User: What surface does this nanobody cover on its target, a LIM zinc-binding domain-containing protein from Verrucomicrobiaceae?

Target: MSENSQPEPGVPIPREFHSEYEERPFQTCSRCGEALSTFASYQINKAFRKGECVFEYCFCEPCRDALLEEFSEESKANLMRHQNEHMRQDATSISACAFCGVKREVVPDQDFVITMLGAGLRMLDSLMICETCQLEMHELLSQKTRDVRRKFFEDLPGVPPDWEVWSPEEMEQHKHLKTTKTPDTKPVVKPTFTAKSDGRHQSEDGCMELIWAD

Starting nanobody: QVKLEESGGGSVQTGGSLRLTCAASGRILRSFAIGWFRQAPGKEREFVSGITRNGDYTGYADSVKGRFTISRDNAKNTVDLQMNSLKPEDTAIYYCAAMFGFSISPSESLIGYWGQGTQVTVSS

Predicted structure:
């Protein structure tokens, strides 16, 4: 797919989308390792827990497409219907949830994800999905698609072992209990650069965010 | 159920122009990236062009770059493909498609909604 021949579209990539691990913009695909400059586009995703980035990755267009192609037809249809019915027409930034409109700045200690579409060194589009809307979208996924996502995250650079990462089931359990007793210590969650080792450091049960929105 | 409808097809001579329009039948397209695909007789369907949901990024197949322009009009809820300098090899049925996900993809397996198609014929 060829790029538009117009002058560089988009804006410079904001700091929110720089790699926490490399402390600079992403340069390679997290799945295949190839340089992003060799692809027409790429997608950056980051997950936040209590305001701190706990998980990040960048997919080149082919790797993103390959993951989405593994989703069950049921899940793809449900997600398409959900997007058609619920995505807000003004959902072009990370300042408010793309589905319900809750503003990121007014919901402290909330879990959320942000994503952007990139080309070259420019951001072309972005959105944010809040915790509530992520949980609703998670319920739209078939078990096959949930398994595909879990296996996919097992293969990415992991969250450090001392991070607290909850499965979707654990999130639902904690959601019902947290109003009466909140852990006094939040995890010190700061992404660190982790190369795969003999034993993989993975967030095996920790994906509580849906990262299929492109 | 979302239905996409193409219009604007027809016959032209080599070097001519046509403008195709994709509209949603009773539905709004603004939530999706939109692509145009085409299928010539006896060939597989191929990607032609795509546009992101906000319109800020467009993509083109190499065979049409510089000759075709994709655009969207949010007030009309339409996506157009302006085709200039048409060649006989552009003869095909042209389909608009709403893409699964956030971004433009040339892969047909990532298309969630297809239009019915409109014929474009370019004579020598």
């Amino acid at each position: 797919m060829s790029e538009n021949s117009q002058p560089e579209p988009g804006v410079p990539i904001p700091r929110e989308f720089h790699s926490e691990y490399e402390e600079r913009p992403f340069q390679t695909c997290s799945r295949c390792g190839e340089a992003l400059s060799t692809f027409a586009s790429y997608q950056i995703n980051k997950a936040f827990r209590k305001g701190e980035c706990v998980f990040e990755y960048c997919f080149c267009e082919p790797c993103r497409d390959a993951l989405l192609e593994e989703f069950s037809e049921e899940s793809k249809a449900n997600l398409m219907r959900h997007q058609n019915e619920h995505m807000r027409q003004d959902a072009t930034s990370i300042s408010a949830c793309a589905f319900c409109g809750v503003k990121r700045e007014v919901v402290p200690d909330q879990d959320f994800v942000i994503t952007m579409l990139g080309a070259g060194l420019r951001m072309l589009d972005s959105l944010m999905i809040c915790e509530t809307c992520q949980l609703e979208m998670h319920e739209l996924l078939s078990q096959k698609t949930r398994d595909v996502r879990r296996k996919f995250f097992e293969d990415l650079p992991g969250v450090p072992p001392d991070w607290e990462v909850w499965s979707p089931e654990e999130m639902e359990q904690h959601k019902h209990l947290k109003t009466t007793k909140t852990p006094d210590t939040k995890p010190v969650v700061k992404p660190t650069f982790t190369a795969k080792s003999d034993g993989r450091h993975q967030s095996e049960d920790g994906c509580m965010e849906l990262i299929w929105a492109d | 159920q979302v239905k996409l409808e193409e219009s604007g097809g027809g016959s032209v001579q080599t070097g001519g122009s046509l403008r195709l329009t994709c509209a949603a039948s009773g539905r709004i397209l603004r939530s999706f990236a939109i692509g145009w695909f085409r299928q010539a007789p006896g060939k597989e369907r191929e990607f032609v062009s795509g546009i992101t949901r906000n319109g800020d990024y467009t993509g083109y197949a190499d065979s049409v770059k510089g000759r075709f322009t994709i655009s969207r009009d949010n007030a009309k809820n339409t996506v157009d493909l302006q085709m200039n300098s048409l060649k006989p090899e552009d003869t095909a049925i042209y389909y608009c498609a709403a893409m699964f996900g956030f971004s433009i993809s040339p892969s047909e397996s990532l298309i969630g909604y297809w239009g019915q198609g409109t014929q474009v014929t370019v004579s020598s």

Model: It covers a helical stretch from target R64 to N84, the loop after it, and strands around L117 and D125. CDR1 lies by Q83 and Q89, CDR2 by L124 and D125, and CDR3 spans helices and strands. Numbering is sequential along each chain, not by an antibody scheme. All structures and binding effects here come from computation, not measurement.

User: Does S105L/P106H in CDR3 hurt binding?

Model: Yes, predicted binding falls sharply. Binder S105 hydrogen-bonds to target D65, which leucine cannot do. H106 gains a bond to target E61, but the binder shifts and loses its bonds to E69. The starting sequence remains the working design.

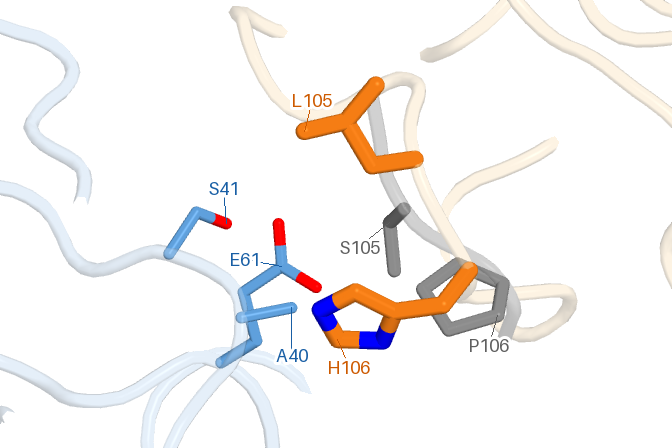
S105L/P106H near target E61, with the old binder overlaid on the new pose; old side chains are gray, new ones orange and target residues blue. Here and below, any dashes link polar atoms that lie close in one sampled model; the text follows the consensus of the predictions, so the two can differ.

User: Should D56N/S103T be avoided?

Model: No, it boosts predicted binding and becomes the working design. In CDR2, D56 only grazes the target, while N56 packs on target L124 and hydrogen-bonds to its backbone, plausibly because an amide can donate a bond. In CDR3, T103 trades serine's bond to target R64 for packing and stays against L117. Either change could be responsible.

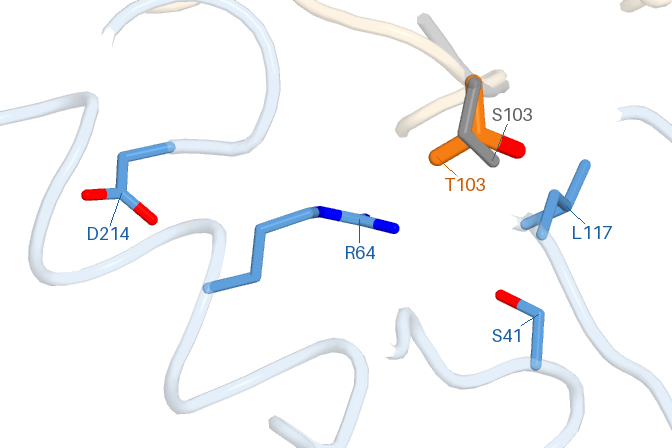
S103T with target R64 and L117.

User: Does F100K/Y113G reduce affinity?

Model: Yes, predicted affinity drops steeply, and no reliable pose emerges. Binder F100 sits against target L68, F71, K76, L79 and M80, and Y113 also covers M80. Putting a charge on this largely greasy patch while removing a ring probably undermines CDR3's hold.

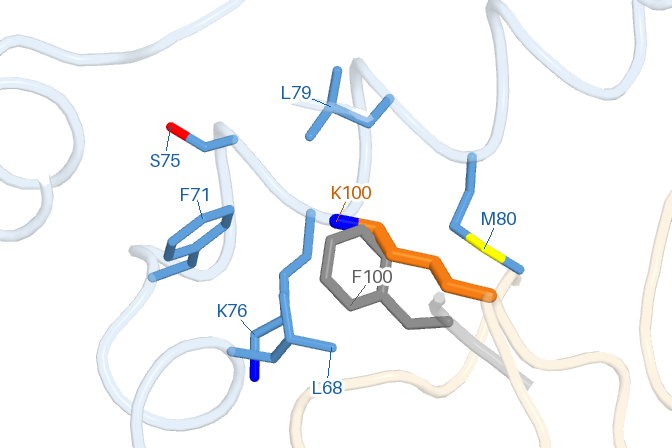
F100K overlaid on the earlier pose, near target L68, F71, L79 and M80.

User: Does N54Q/F102I hurt binding?

Model: No, predicted binding is essentially unchanged, so the working design stays. Q54 swaps a bond to target L124's backbone for one to D125. I102 touches less of the strands than phenylalanine but keeps M116, D125 and L127. New contacts, including one from binder G101 to target Q83, may offset the losses.

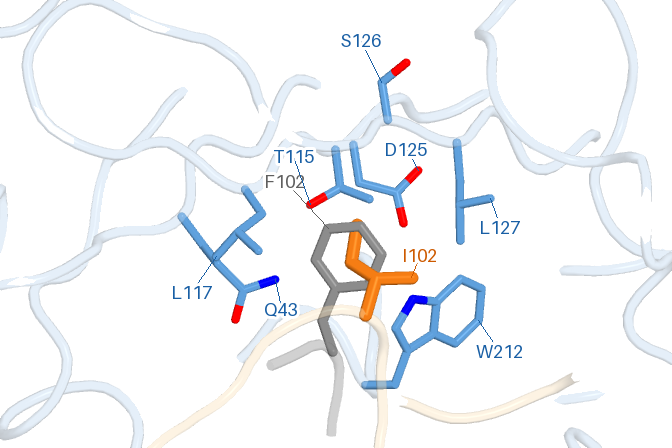
F102I among target L117, D125 and L127.

User: Should R53F/Y113F be avoided?

Model: Yes, predicted binding drops. Binder R53 forms a salt bridge with target D125 and a bond to A91's backbone; phenylalanine packs on M87 and A91 but supplies neither. F113 still covers target M80, so the lost arginine is the likelier cause.

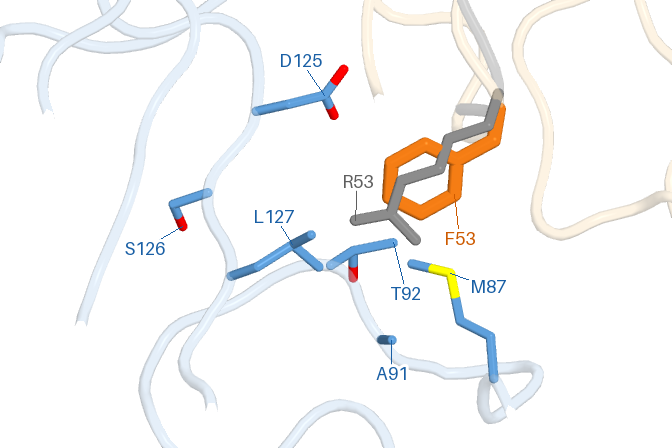
R53F with target M87, A91 and D125.

User: Does F102L/Y113R reduce affinity?

Model: Yes, modelled affinity decreases greatly. L102 keeps much of the strand packing, but R113 has no stable contact where tyrosine rests on target M80. Binder N54 also loses its hold on L124 and D125. Since another aliphatic residue is tolerated at 102 in N54Q/F102I, suspicion leans toward position 113.

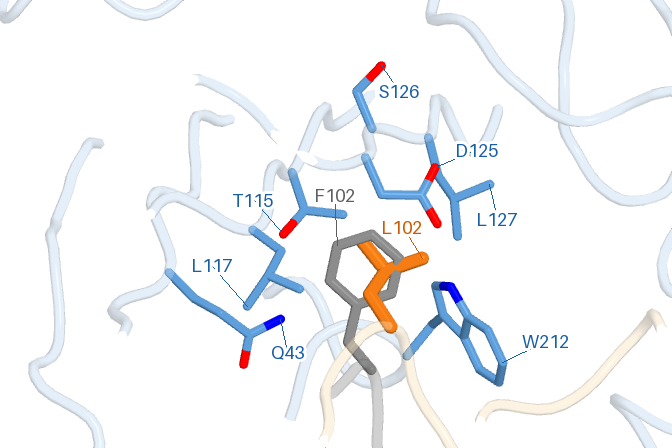
F102L among target T115, D125 and L127.

User: Does S31N/T103P hurt binding?

Model: Yes, it is predicted to hurt badly. N31 in CDR1 adds bonds to the backbone of target Q83 and N84, but P103 loses threonine's packing on L117 and scarcely reaches R64. The pose moves, perhaps because proline constrains the CDR3 backbone.

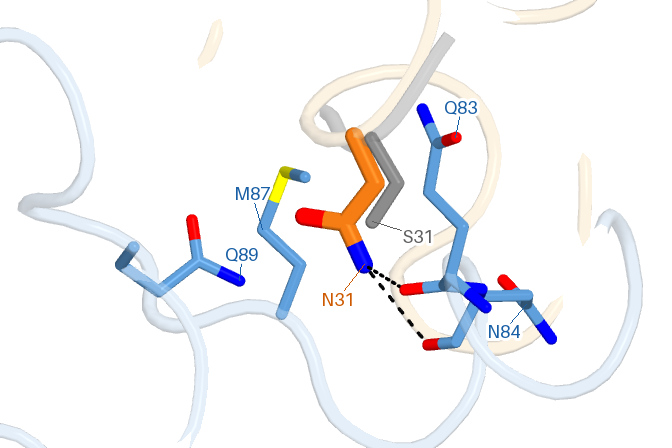
S31N with target Q83, N84 and M87.

User: Should I28V/P106T be avoided?

Model: No, predicted binding improves, and both changes join the working design. Binder residue 28 only brushes target N84 either way, residue 106 has no lasting contact, and S105 loses its bond to D65. The contacts don't explain this gain.

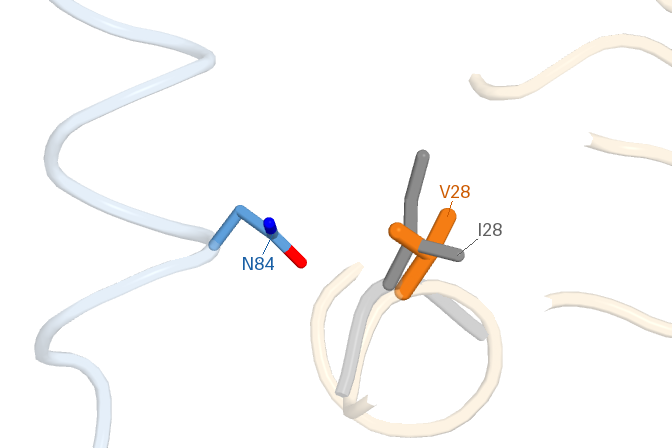
I28V beside target N84.

User: Does F32Y/N56G reduce affinity?

Model: Yes, predicted affinity decreases. Y32 keeps phenylalanine's packing on target M80, Q83 and N84 and adds a bond to M80's backbone. Glycine, however, gives up N56's packing and bond at target L124, which may outweigh that addition.

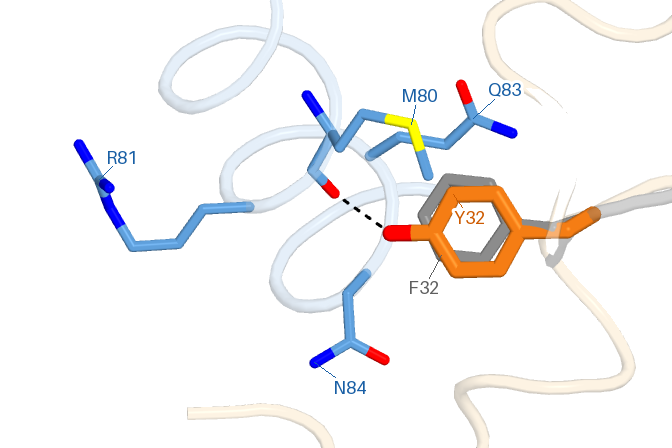
F32Y with target M80, Q83 and N84.

User: Does F32W/Y113T hurt binding?

Model: Yes, computed binding is much weaker. W32 meets the same target residues as phenylalanine, while the short T113 hardly reaches M80. Several CDR1 and CDR2 contacts also disappear. Uncovering M80 or crowding in a larger ring could each contribute.

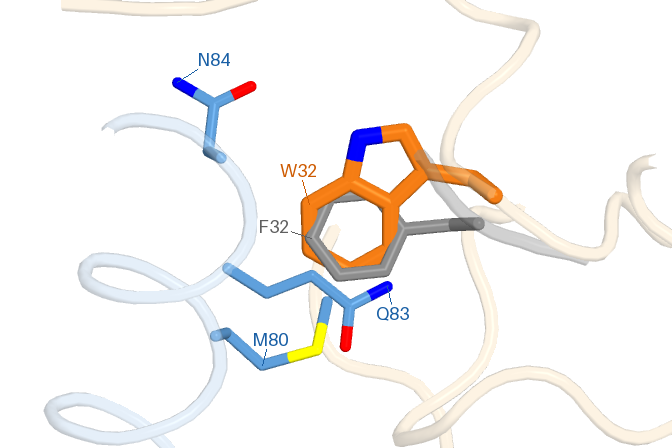
F32W against target M80, Q83 and N84.

User: Should Y57Q/F100H be avoided?

Model: Not necessarily; it's neutral in the predictions and isn't carried forward. Q57 stays on target L124 and exchanges packing on S41 for a bond to A40's backbone. H100 keeps only K76 and M80 of phenylalanine's partners. A smaller ring may suffice there, or Q57 may compensate.

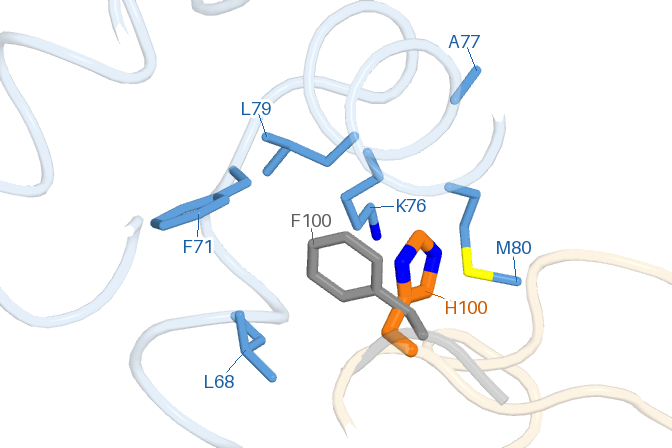
F100H near target K76, L79 and M80.

User: Does F32M/S107I reduce affinity?

Model: Yes, expected affinity falls a long way. M32 loses the ring's packing and just grazes target Q83. Isoleucine cannot make S107's bond to target E69 and instead lies against L79, L141 and R149. The binder is displaced, so these new contacts probably come at the expense of its earlier fit.

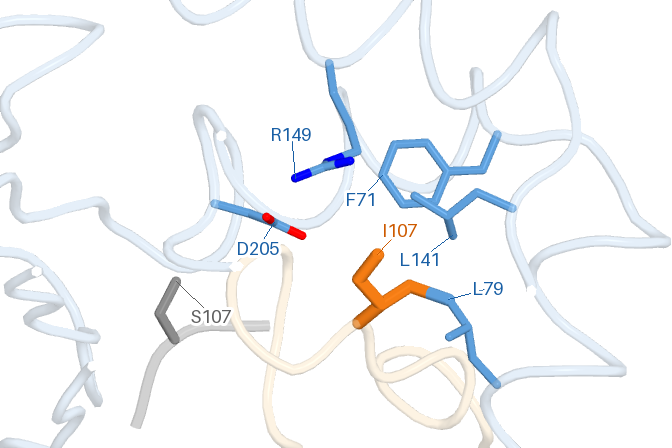
S107I near target L79, L141 and R149, with the old binder overlaid on the new pose.

User: Does R30S/S31V hurt binding?

Model: No, it is predicted to help, and this variant becomes the working design. S30 retains arginine's bond and packing at target Q89. V31 keeps the backbone bond to target Q83 and adds packing on Q83 and M87. Valine's nonpolar branches plausibly suit the methionine, though neither change is tested alone.

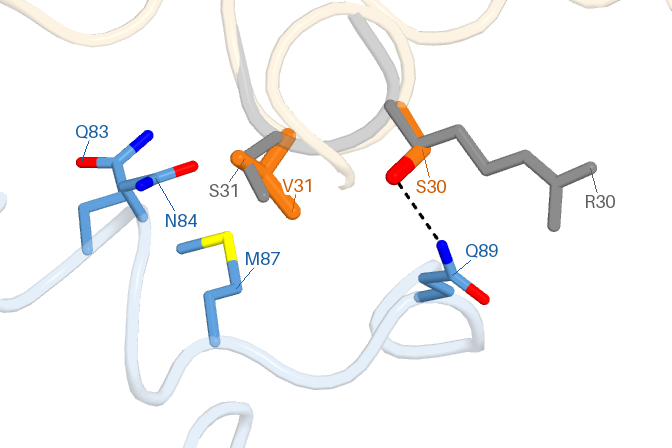
R30S/S31V with target Q83, M87 and Q89.

User: Should V31N/F100L be avoided?

Model: Yes, modelled binding drops. N31 replaces valine's packing with a bond to target M87's backbone, and L100 keeps only L79 and M80. The pose shifts, and binder R27 loses its bonds to the N84 and M87 backbone. Thinner packing at both sites is a possible cause.

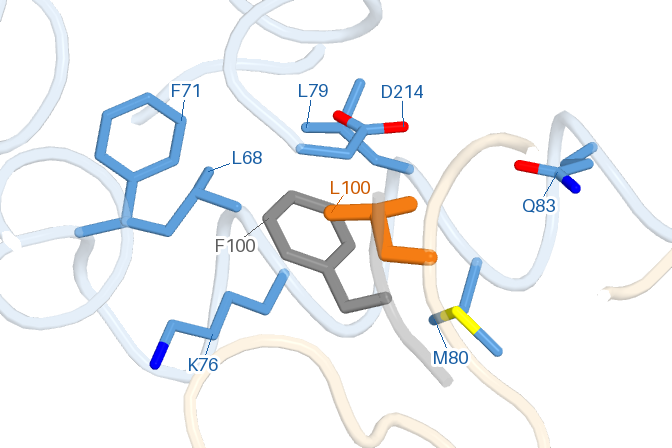
F100L near target L68, F71, L79 and M80.

User: Does F32Y/S109Y reduce affinity?

Model: Yes, predicted affinity plunges, with no dependable pose left. Binder S109 lies close to the helices, its backbone bonded to target K76, and tyrosine may be too bulky there. Y32 still permits a pose in F32Y/N56G, which points tentatively to position 109.

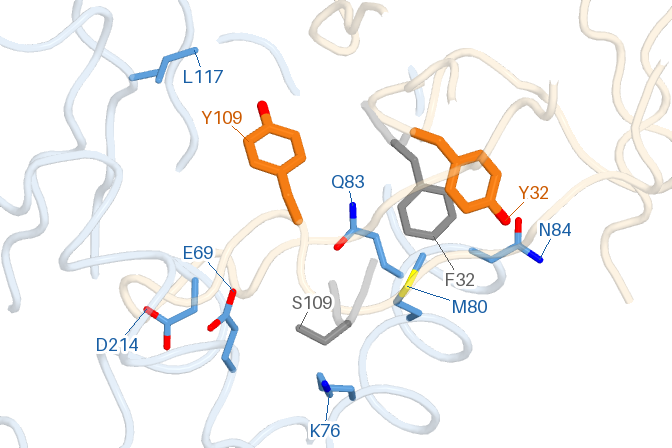
F32Y/S109Y overlaid on the earlier pose, near target E69, K76 and M80.

User: Does Y57I/L110F hurt binding?

Model: Yes, it weakens predicted binding. Binder Y57 now packs on target S41, L117 and L124 and bonds to E61, whereas isoleucine keeps only L124. F110 touches D65, L68 and E69 just as leucine does. Given the neutral variant containing Q57, reach and polarity at 57 may matter more than a ring.

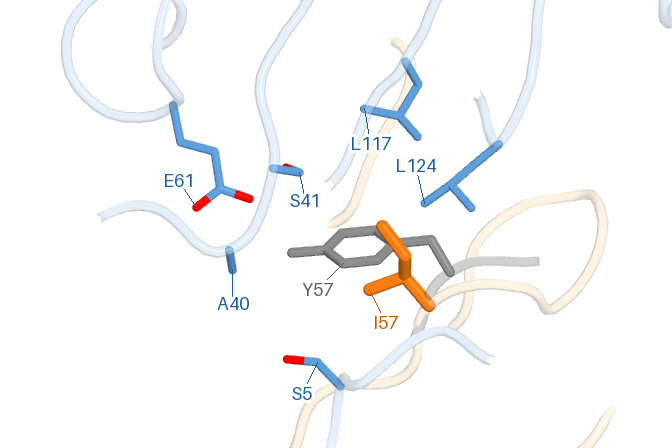
Y57I with target S41, E61, L117 and L124.

User: Should R27E/T52R be avoided?

Model: Yes, predicted binding drops heavily. Binder R27 bonds to the backbone of target N84 and M87; glutamate cannot donate to carbonyls and finds no steady partner. R52, replacing a threonine that skims L117, gains a salt bridge to target D125, but the pose shifts and S30 leaves Q89.

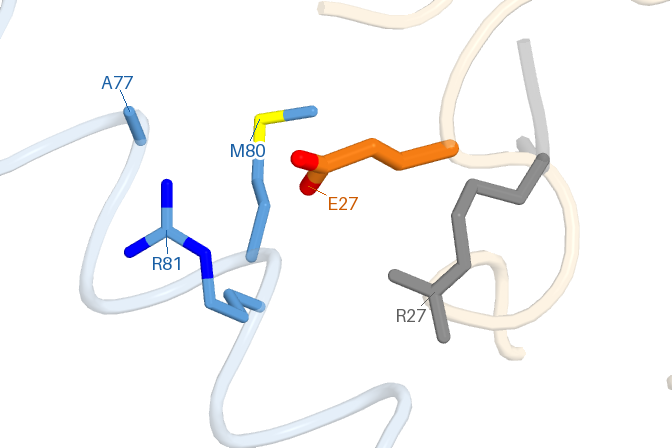
R27E near target A77, M80 and R81, with the old binder overlaid on the new pose.

User: Which design comes out best?

Model: The working design carrying I28V/R30S/S31V/D56N/S103T/P106T, which is predicted to bind far better than the start and has a confidently modelled interface.

Its sequence: QVKLEESGGGSVQTGGSLRLTCAASGRVLSVFAIGWFRQAPGKEREFVSGITRNGNYTGYADSVKGRFTISRDNAKNTVDLQMNSLKPEDTAIYYCAAMFGFTISTSESLIGYWGQGTQVTVSS

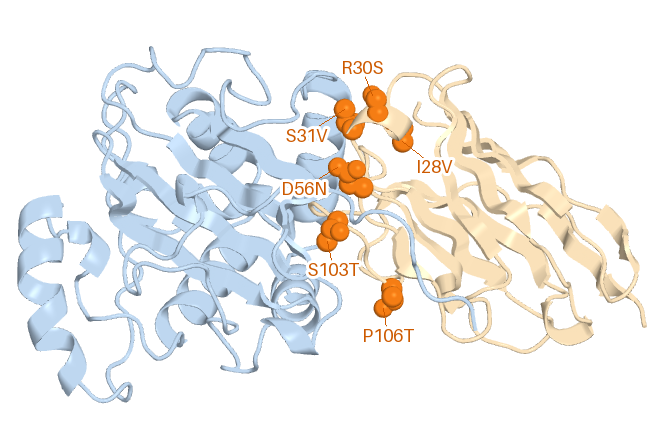
The final complex, with the target pale blue, the binder pale orange and side chains that differ from the start as orange spheres.

User: What does this target want from a binder?

Model: The changes come in pairs, so preferences at single positions are inferences. The predictions favor rings at binder 32, 100 and 113 around target M80, with L110 on L68. They favor a hydrophobic residue at 102 on the strands and threonine at 103 on L117. Histidine at 100 and isoleucine at 102 are each tolerated in one pairing.

Around that core, they favor R53 against target D125, asparagines at 54 and 56 bonding to L124's backbone, and a long, polar-tipped residue at 57. In CDR1, they favor R27 reaching the target's backbone, serine at 30 by Q89 and valine at 31 against M87. Small serines suit 105, 107 and 109, along the helical face.

They disfavor charge at 100, losing the ring at 113, proline at 103, bulk in place of those CDR3 serines, and removing either R27 or R53. Extra hydrogen bonds or salt bridges do not rescue predicted binding in the variants that shift the pose.